User: What is the target?

Reply: It is a Sphingomonas protein containing a lysozyme inhibitor LprI-like N-terminal domain, and the sequence may cover just one domain. The site is mostly helical, mixing charged and polar side chains with aromatic ones.

User: The binder is a 69-residue minibinder, and these are the sequences.

Target: MVDKAREACIMFNGLMLAAMIFAGAPAMGQDAKQAFPPSYFVCVRQAKARFSKNEVRRDAAEENCAEDAFERRELILNATYESLRDSLPLERRTRLITLQRAWSNATEDKCWDQTARDRAEPYYVILYACKLIETDQRITWLRAQTHSGRSERRP

Starting binder: MFLDLLDDLDDFSDEEIFQLAREAREEFRSSERYREYRDTSFFNVREFKREFLEFARRFLEEERRRRRR

Here is the predicted structure of the unmutated complex.
């Protein structure tokens, strides 16, 4: 009975989150390519044309397209992070550095694990789509810390 | 990252480089060097690519020596 009550509470919260995911949030594994910018698809088309007769080099070039898309987004992430970090007093700066390192490590682990669970696309598509999504969310979070100052605001 | 490695290592066939590069990446991701990089660096794919390429070249060179013996 106690174990069932605890399960019901956990399942209730999980069911609400699962229902929200099914009802509204796009699943990352459903269309990983949605995470990529238009330049990625141009790069992929060029890679297919350039290496039409060499599958190994074609695959490597397409992976490079995904890496380049992520590298460009990472530049924005790092600039956003550095701007916030440099604006903070020592205690809050130290906390942000710790949080960002933890986020980065968790994101790396999450996104590599995703490649083992989702085989709808080549692994590098799954990997970098995951990283792009996580990076965009982190940029949004960092910008909110920069602008809001975390002051309470009435809607 | 793999494309950069293929262009830099012409002692192996493309297929050999691709297979060995996957092995090198798994070894690198398990290495103390990679953990140290993650602990001291934030999301920097350019720096990661440089570190991986250096590791992968040593990995492939060791494989070449092993095959010659």
């Amino acid at each position: 009975m106690v174990d069932k009550a605890r399960e019901a509470c956990i399942m209730f919260n999980g069911l609400m989150l699962a229902a929200m995911i099914f009802a509204g949030a796009p699943a990352m594994g459903q269309d990983a390519k949605q995470a990529f910018p238009p330049s990625y698809f141009v790069c992929v088309r060029q890679a297919k044309a350039r290496f039409s007769k060499n599958e190994v080099r074609r695959d490597a070039a397409e992976e490079n397209c995904a890496e380049d898309a992520f590298e460009r987004r990472e530049l924005i992430l790092n600039a956003t992070y550095e701007s916030l970090r440099d604006s903070l007093p020592l205690e809050r700066r130290t906390r942000l550095i710790t949080l960002q390192r933890a986020w980065s490590n968790a994101t790396e682990d999450k996104c590599w694990d995703q490649t083992a669970r989702d085989r709808a696309e080549p692994y590098y598509v799954i990997l970098y789509a995951c990283k792009l999504i996580e990076t965009d969310q982190r940029i949004t979070w960092l910008r909110a810390q920069t602008h809001s100052g975390r002051s309470e605001r009435r809607p | 990252m793999f494309l950069d490695l293929l262009d830099d290592l012409d002692d192996f066939s493309d297929e050999e480089i691709f297979q060995l590069a996957r092995e090198a990446r798994e070894e690198f991701r398990s290495s103390e060097r990679y953990r140290e990089y993650r602990d001291t660096s934030f999301f920097n794919v350019r720096e990661f690519k440089r570190e991986f390429l250096e590791f992968a070249r040593r990995f492939l060179e060791e494989e070449r020596r092993r095959r010659r013996r």

How should I read the results?

Reply: Every structure and every change in binding is a computed prediction, unconfirmed by measurement. All mutations are in the binder. Each mutant is built on and compared with the working design, meaning the best so far.

User: Leu6, in the first helix, rests against the target's Arg57. What would you expect p.Leu6Ile to do to binding?

Reply: Probably nothing, by prediction. Isoleucine meets the same arginine, suggesting that either hydrophobic shape serves. Leu6 stays.

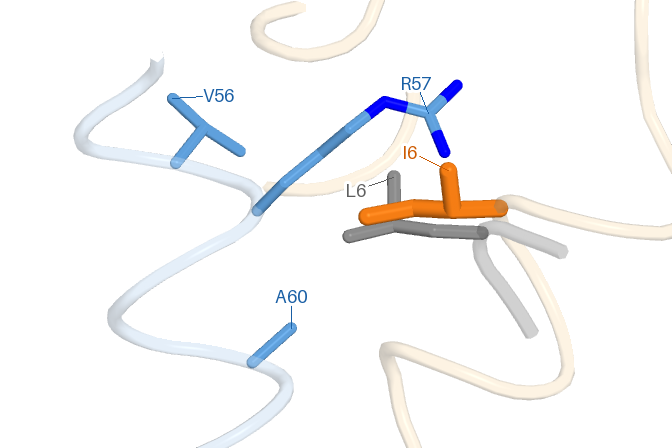
The p.Leu6Ile site by target Val56, Arg57 and Ala60, with the old side chain gray, the new one orange and target residues blue. Throughout, dashed lines are the polar contacts of just the one model drawn; the text counts only contacts that most of the models share.

User: Tyr34, in the third helix, hydrogen-bonds to the target's Glu108. What verdict would you give p.Tyr34Lys?

Reply: Unfavourable; predicted binding goes down, and Tyr34 stays. Lysine might seem a natural partner for glutamate, but the mutant cannot be placed reliably on the target, so its contacts offer no explanation.

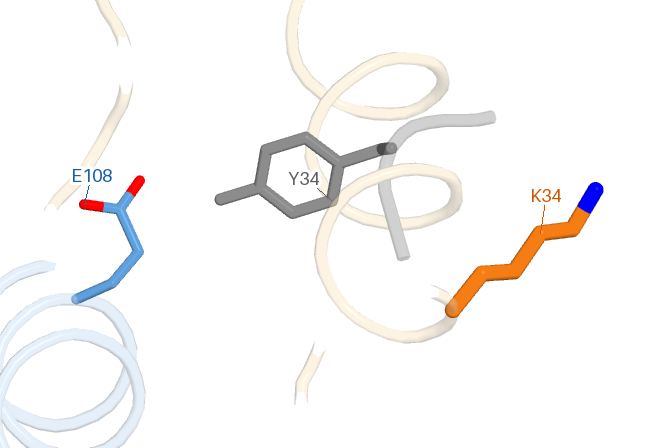
The p.Tyr34Lys mutant laid onto the earlier pose, beside target Glu108.

User: Arg38, in that helix too, hydrogen-bonds to the target's Asn105, lies against it and Glu108, and forms a salt bridge with Asp109. Is p.Arg38Met deleterious?

Reply: No, it is predicted to be neutral. Methionine retains only the contact with Asn105, so a long, flexible side chain may suffice without the polar bonds. Arg38 remains.

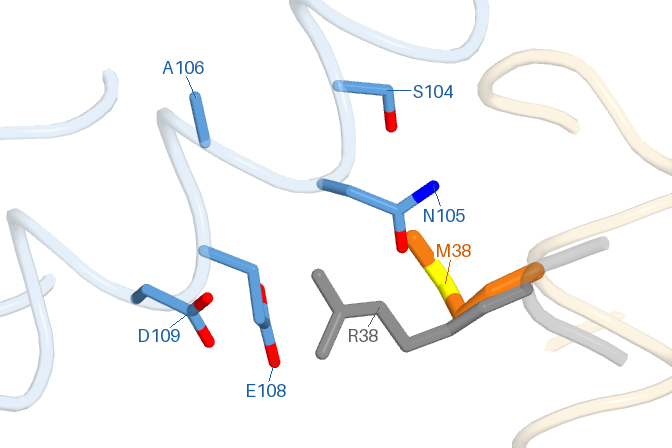
The p.Arg38Met site with target Asn105, Glu108 and Asp109.

User: Phe2, in the first helix, grazes the target's Ala60, Glu63 and Tyr123. What should p.Phe2Leu do together with p.Arg38Tyr, which replaces that same arginine?

Reply: Probably weaken binding, according to the prediction, so neither is kept. Leu2 settles against the target's Ala60, while Tyr38 only skims Arg101, Ser104, Asn105 and Glu108. A rigid ring may fit poorly there, but either mutation could be responsible.

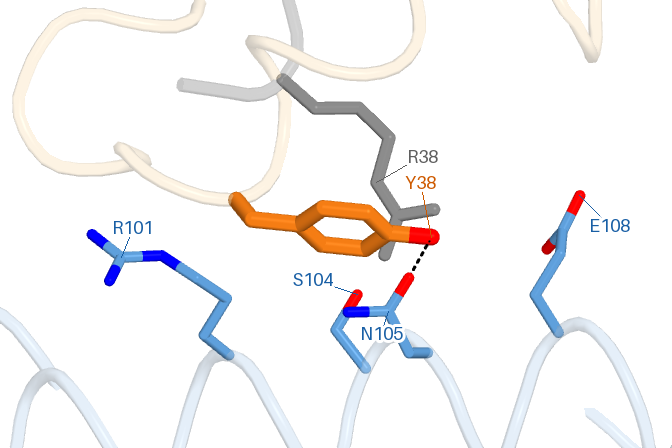
The p.Arg38Tyr site with target Arg101, Ser104, Asn105 and Glu108.

User: Back at Tyr34, the partner of the target's Glu108, what is the verdict on p.Tyr34Gly?

Reply: Unfavourable; computed binding falls, again without a dependable pose. Since lysine also does poorly, the tyrosine's ring, hydroxyl or both may help seat this helix. It stays.

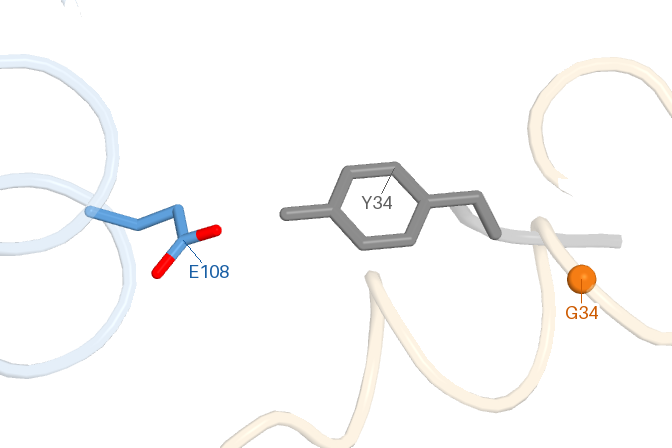
The p.Tyr34Gly site beside target Glu108.

User: Val45, in the fourth helix, touches the target's Phe70, Glu71 and Glu74, with a backbone hydrogen bond to Glu74. Does p.Val45Gln harm binding?

Reply: No; it is predicted to be advantageous. Glutamine keeps the backbone bond and the contacts with Phe70 and Glu71, and it reaches the target's Tyr128, touching and hydrogen-bonding to it. That added reach with an uncharged polar tip plausibly explains the gain. Gln45 enters the working design.

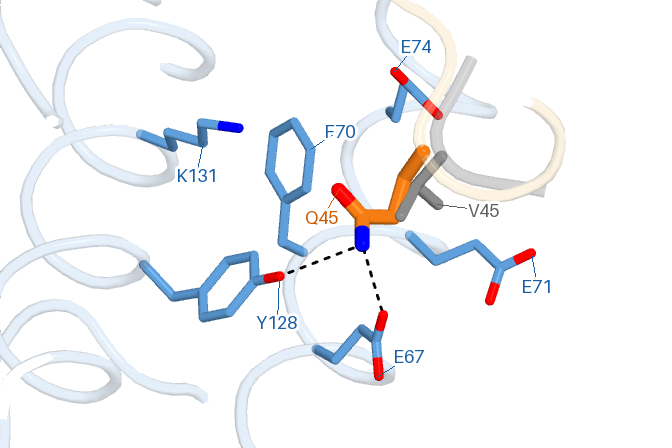
The p.Val45Gln site among target Phe70, Glu71, Glu74 and Tyr128.

User: Arg25, in the second helix, lies against the target's Trp112 and Tyr123 and hydrogen-bonds to the latter. Asn44, in a loop, brushes the target's Glu74 and Asn78. What do you expect from p.Arg25Trp with p.Asn44Thr?

Reply: Weaker binding is predicted, and both are set aside. Trp25 holds only the target's Trp112, Thr44 remains peripheral, and the binder's Gln45 loses its close fit against Tyr128. The large ring may be awkward, though its effect cannot be separated from the threonine's.

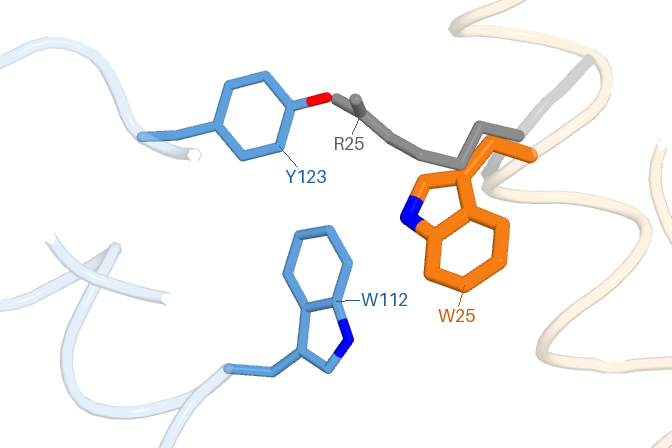
The p.Arg25Trp site with target Trp112 and Tyr123.

User: Phe43, in the same loop, contacts the target's Phe70 and Glu108, and its backbone bonds to Ser104. Arg38 still engages the target's Asn105 and Asp109. How do you judge p.Arg38Gln with p.Phe43Trp?

Reply: Unfavourably; modelled binding drops, so neither is adopted. Gln38 keeps hold of Asn105 but loses the salt bridge. Trp43 leaves Phe70 and makes only glancing contacts. Because methionine manages without that bridge, I suspect the bulkier ring, although this pair cannot prove it.

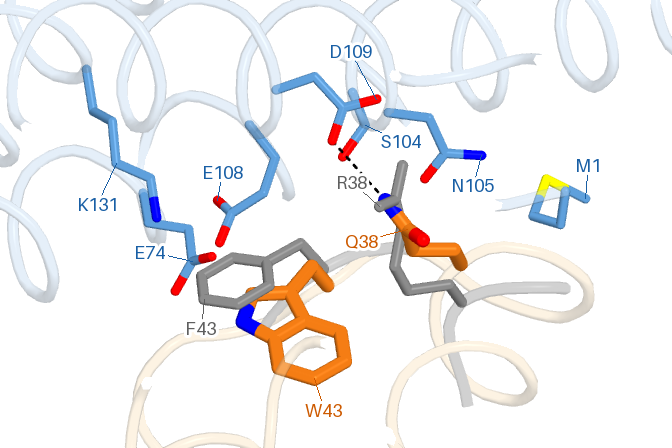
The p.Phe43Trp and p.Arg38Gln sites with target Glu74, Ser104, Asn105, Glu108, Asp109 and Lys131.

User: Loop residue Ser41 just reaches the target's Arg101, and Gln45 bonds to its Tyr128. Is p.Ser41Asp with p.Gln45Val deleterious?

Reply: No, the pair is computed to be neutral. Val45 gives up Tyr128, while Asp41 hydrogen-bonds to the target's Tyr81 and nestles against it, Ile97 and Gln100. These gains may offset the return to valine, but aspartate is not tested alone. The working design is unchanged.

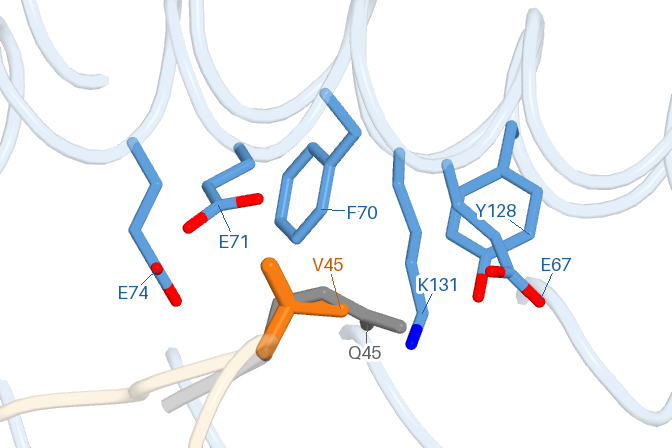
The p.Gln45Val site among target Phe70, Glu71, Glu74 and Tyr128.

User: Leu3, in the first helix, covers the target's Ala60 and Ala61. What effect would you expect from p.Leu3Lys?

Reply: Probably none, the prediction says. Lysine keeps Ala60 and trades Ala61 for Asn64, its hydrocarbon stem perhaps standing in for leucine. Leu3 is retained.

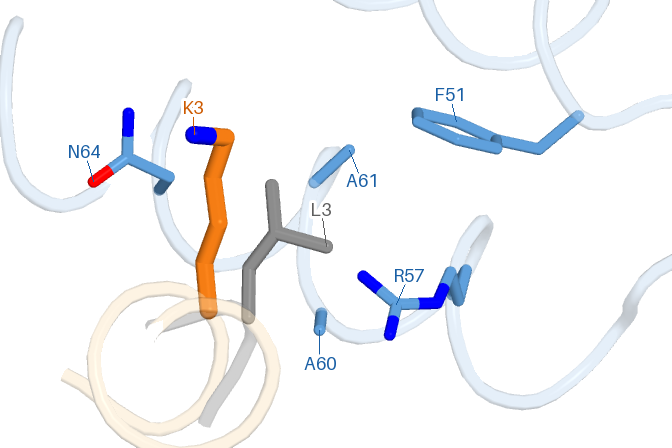
The p.Leu3Lys site near target Ala60, Ala61 and Asn64.

User: Gln45 sits against the target's Phe70, Glu71 and Tyr128, bonding to Tyr128 and Glu74. What is your verdict on p.Gln45Arg?

Reply: Strongly unfavourable; predicted binding goes down sharply. Arginine forms a salt bridge with Glu74, but loses Tyr128 and brings its positive charge close to the target's Lys131. The binder's Phe42 and Phe43 also lose contacts. Repulsion and a disturbed loop probably outweigh the new bridge, and Gln45 stays.

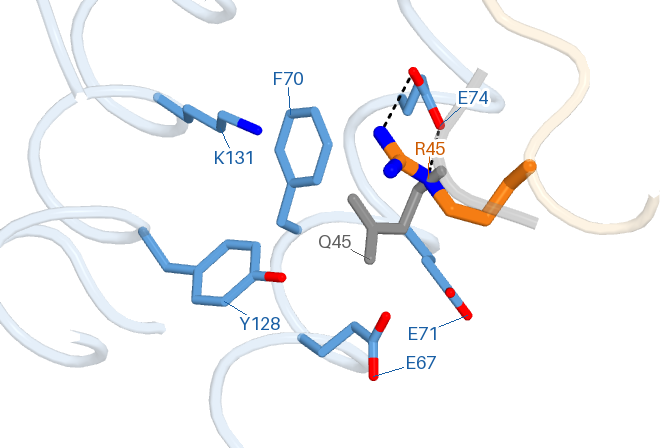
The p.Gln45Arg site with target Glu74, Tyr128 and Lys131.

User: Asp7, in the first helix, forms a salt bridge with the target's Arg57. Arg29, in the second, leans on the target's Trp112. Would p.Asp7Glu with p.Arg29Asn hurt?

Reply: No, the modelled effect is neutral. Glu7 only grazes the target's Arg50 and Arg57, and Asn29 scarcely reaches Trp112. The binder's Arg22 takes over contact with the target's Tyr123 from Arg25. Neither original contact seems essential, but the mutant is not adopted.

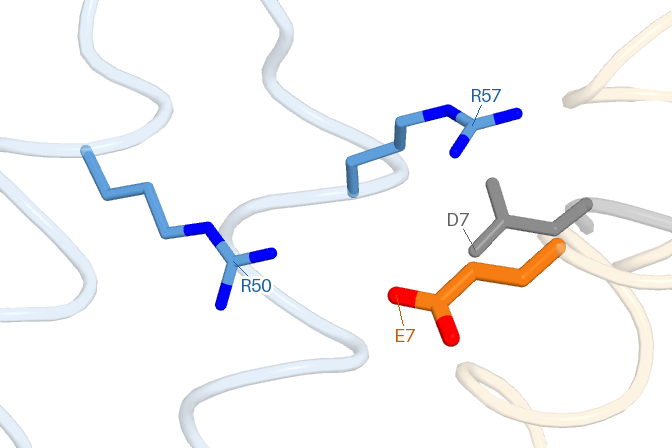
The p.Asp7Glu site near target Arg50 and Arg57.

User: Arg38 has its hydrogen bonds to the target's Asn105 and its bridge to Asp109. What should p.Arg38Lys do?

Reply: Probably nothing to predicted binding. Lysine loses the hydrogen bonds but keeps the bridge and still lies along Asn105. As with methionine, a long, flexible chain appears adequate. Arg38 stays.

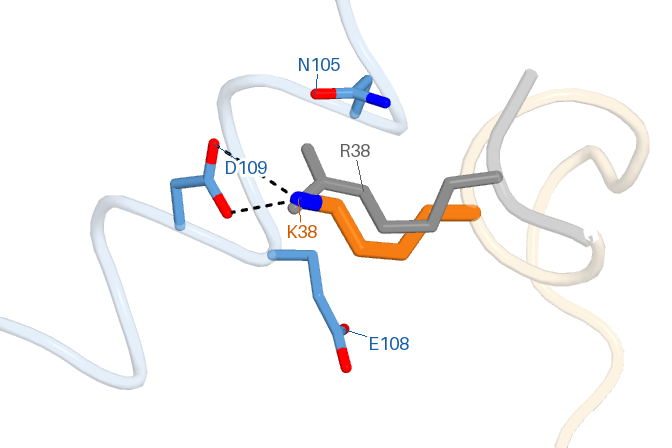
The p.Arg38Lys site with target Asn105, Glu108 and Asp109.

User: Asp4, in the first helix, has no persistent contact, and Asn44 brushes the target's Glu74 and Asn78. How would you rate p.Asp4Glu with p.Asn44Gln?

Reply: Favourably; computed binding goes up, and both join the working design. Gln44 hydrogen-bonds to the target's Asn78, Glu4 lightly touches Asn64, and the binder's Arg25 regains a salt bridge with Glu63. Glutamine's extra methylene may bring its amide within reach, but neither mutation can be credited alone.

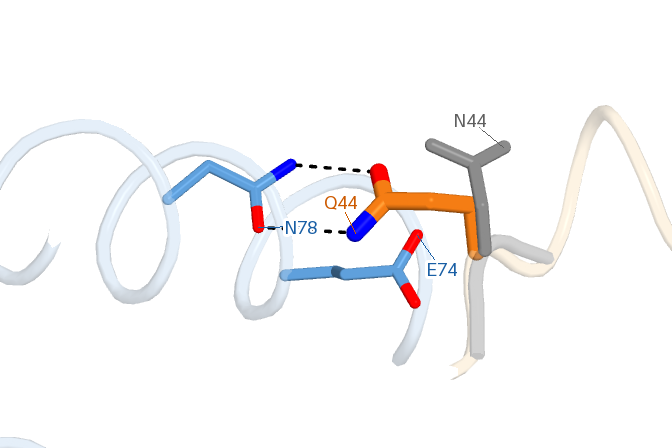
The p.Asn44Gln site with target Glu74 and Asn78.

User: With Arg38 still bound to the target's Asn105 and Asp109, is p.Arg38Glu deleterious?

Reply: Yes, severely so in the prediction. Glutamate keeps a backbone bond to Asn105 but puts a negative charge beside Asp109, and the binder's Gln44 loses its bond to the target's Asn78. Since uncharged methionine is tolerated, repulsion is a likelier cause than the missing bridge. Arg38 is kept.

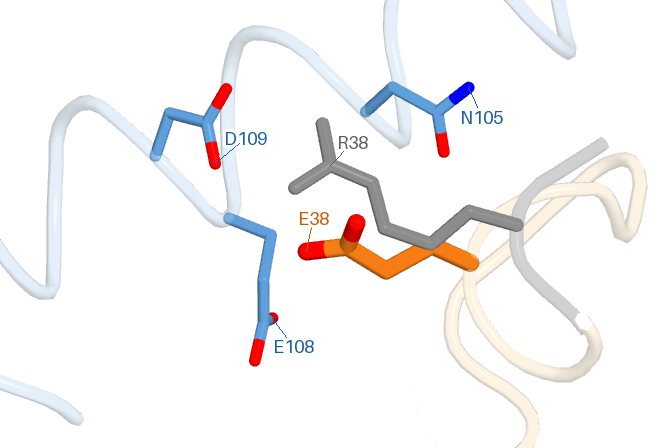
The p.Arg38Glu site with target Asn105, Glu108 and Asp109.

User: Arg25 now pairs with the target's Glu63, touches Trp112 and Tyr123, and hydrogen-bonds to Tyr123. What do you expect of p.Arg25Leu?

Reply: It is predicted to strengthen binding, and Leu25 is carried forward. Leucine retains only Trp112, while the backbone of the binder's Met1 picks up a hydrogen bond to Glu63. The contacts do not readily explain the gain. A compact, helix-friendly hydrophobic residue may suit this aromatic surface better than a charged one, and perhaps better than bulky tryptophan.

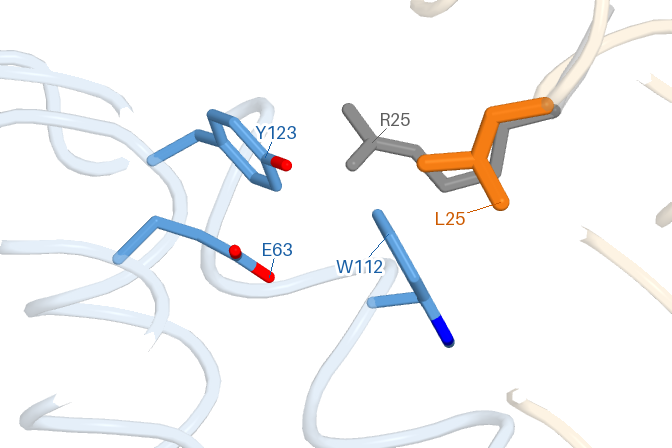
The p.Arg25Leu site with target Glu63, Trp112 and Tyr123.

User: Ala21, in the second helix, makes no lasting contact, and Lys49, in the fourth, skims the target's Glu67. What is the verdict on p.Ala21Ile with p.Lys49Arg?

Reply: Neutral; predicted binding is flat, so neither is kept. Ile21 also stays clear of the target, while Arg49 forms salt bridges with Glu67 and Glu71. Competition from water may leave such bridges worth little, though the isoleucine could mask an effect.

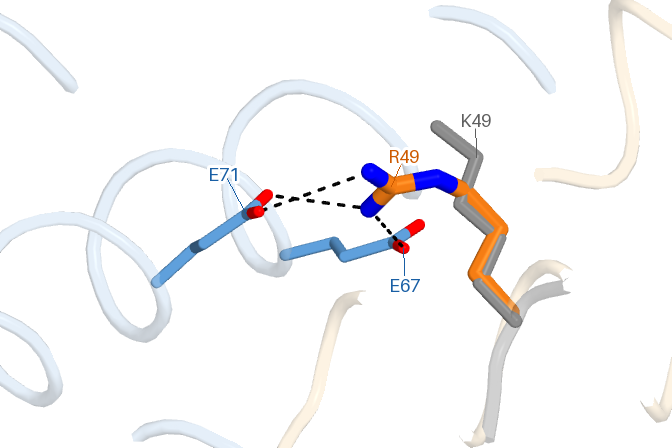
The p.Lys49Arg site with target Glu67 and Glu71.

User: Which design comes out best?

Reply: The one carrying p.Asp4Glu, p.Arg25Leu, p.Asn44Gln and p.Val45Gln. It is predicted to bind far better than the starting design, with a confidently modelled interface.

Final binder: MFLELLDDLDDFSDEEIFQLAREALEEFRSSERYREYRDTSFFQQREFKREFLEFARRFLEEERRRRRR

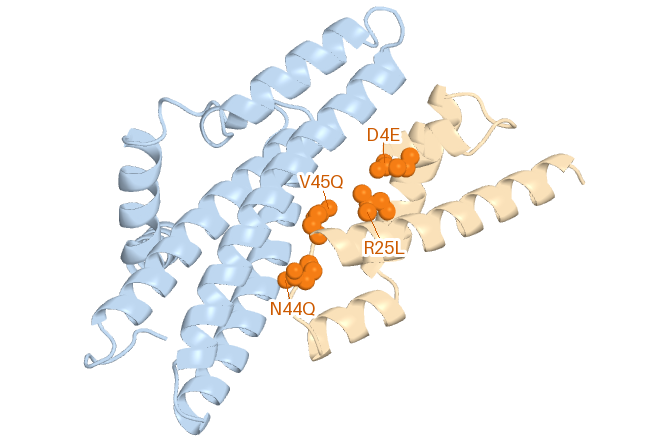
The final complex, with the target pale blue, the binder pale orange and the side chains that differ from the start as orange spheres.

User: What does this target want from a binder?

Reply: The predictions favour uncharged polar reach around the binder's loop and fourth helix. Gln45 bonds to the target's Tyr128 and, in the final model, Glu67. Gln44 bonds to the target's Asn78, though its benefit is seen only alongside Glu4. Next to them, the binder's Phe42 rests on the target's Tyr81 and Gln100, and Phe43 on Phe70 and Glu108.

Elsewhere they favour leucine at binder position 25 against the target's Trp112, tyrosine at 34 facing Glu108, and a long, flexible, positive or neutral side chain at 38 along Asn105. Binder positions 3 and 6 tolerate the substitutions tried. The binder's Asp14, Glu15 and Phe18 hold the patch around the target's Val56 and Arg57, but are never varied.

The clearest things to avoid are like charges: glutamate at binder position 38 beside the target's Asp109, and arginine at 45 near its Lys131. Lysine and glycine at 34 are also disfavoured. Larger rings at 25, 38 and 43 are suspect, on evidence from paired mutations only. An added salt bridge does not by itself promise better predicted binding, so check which other charges lie nearby.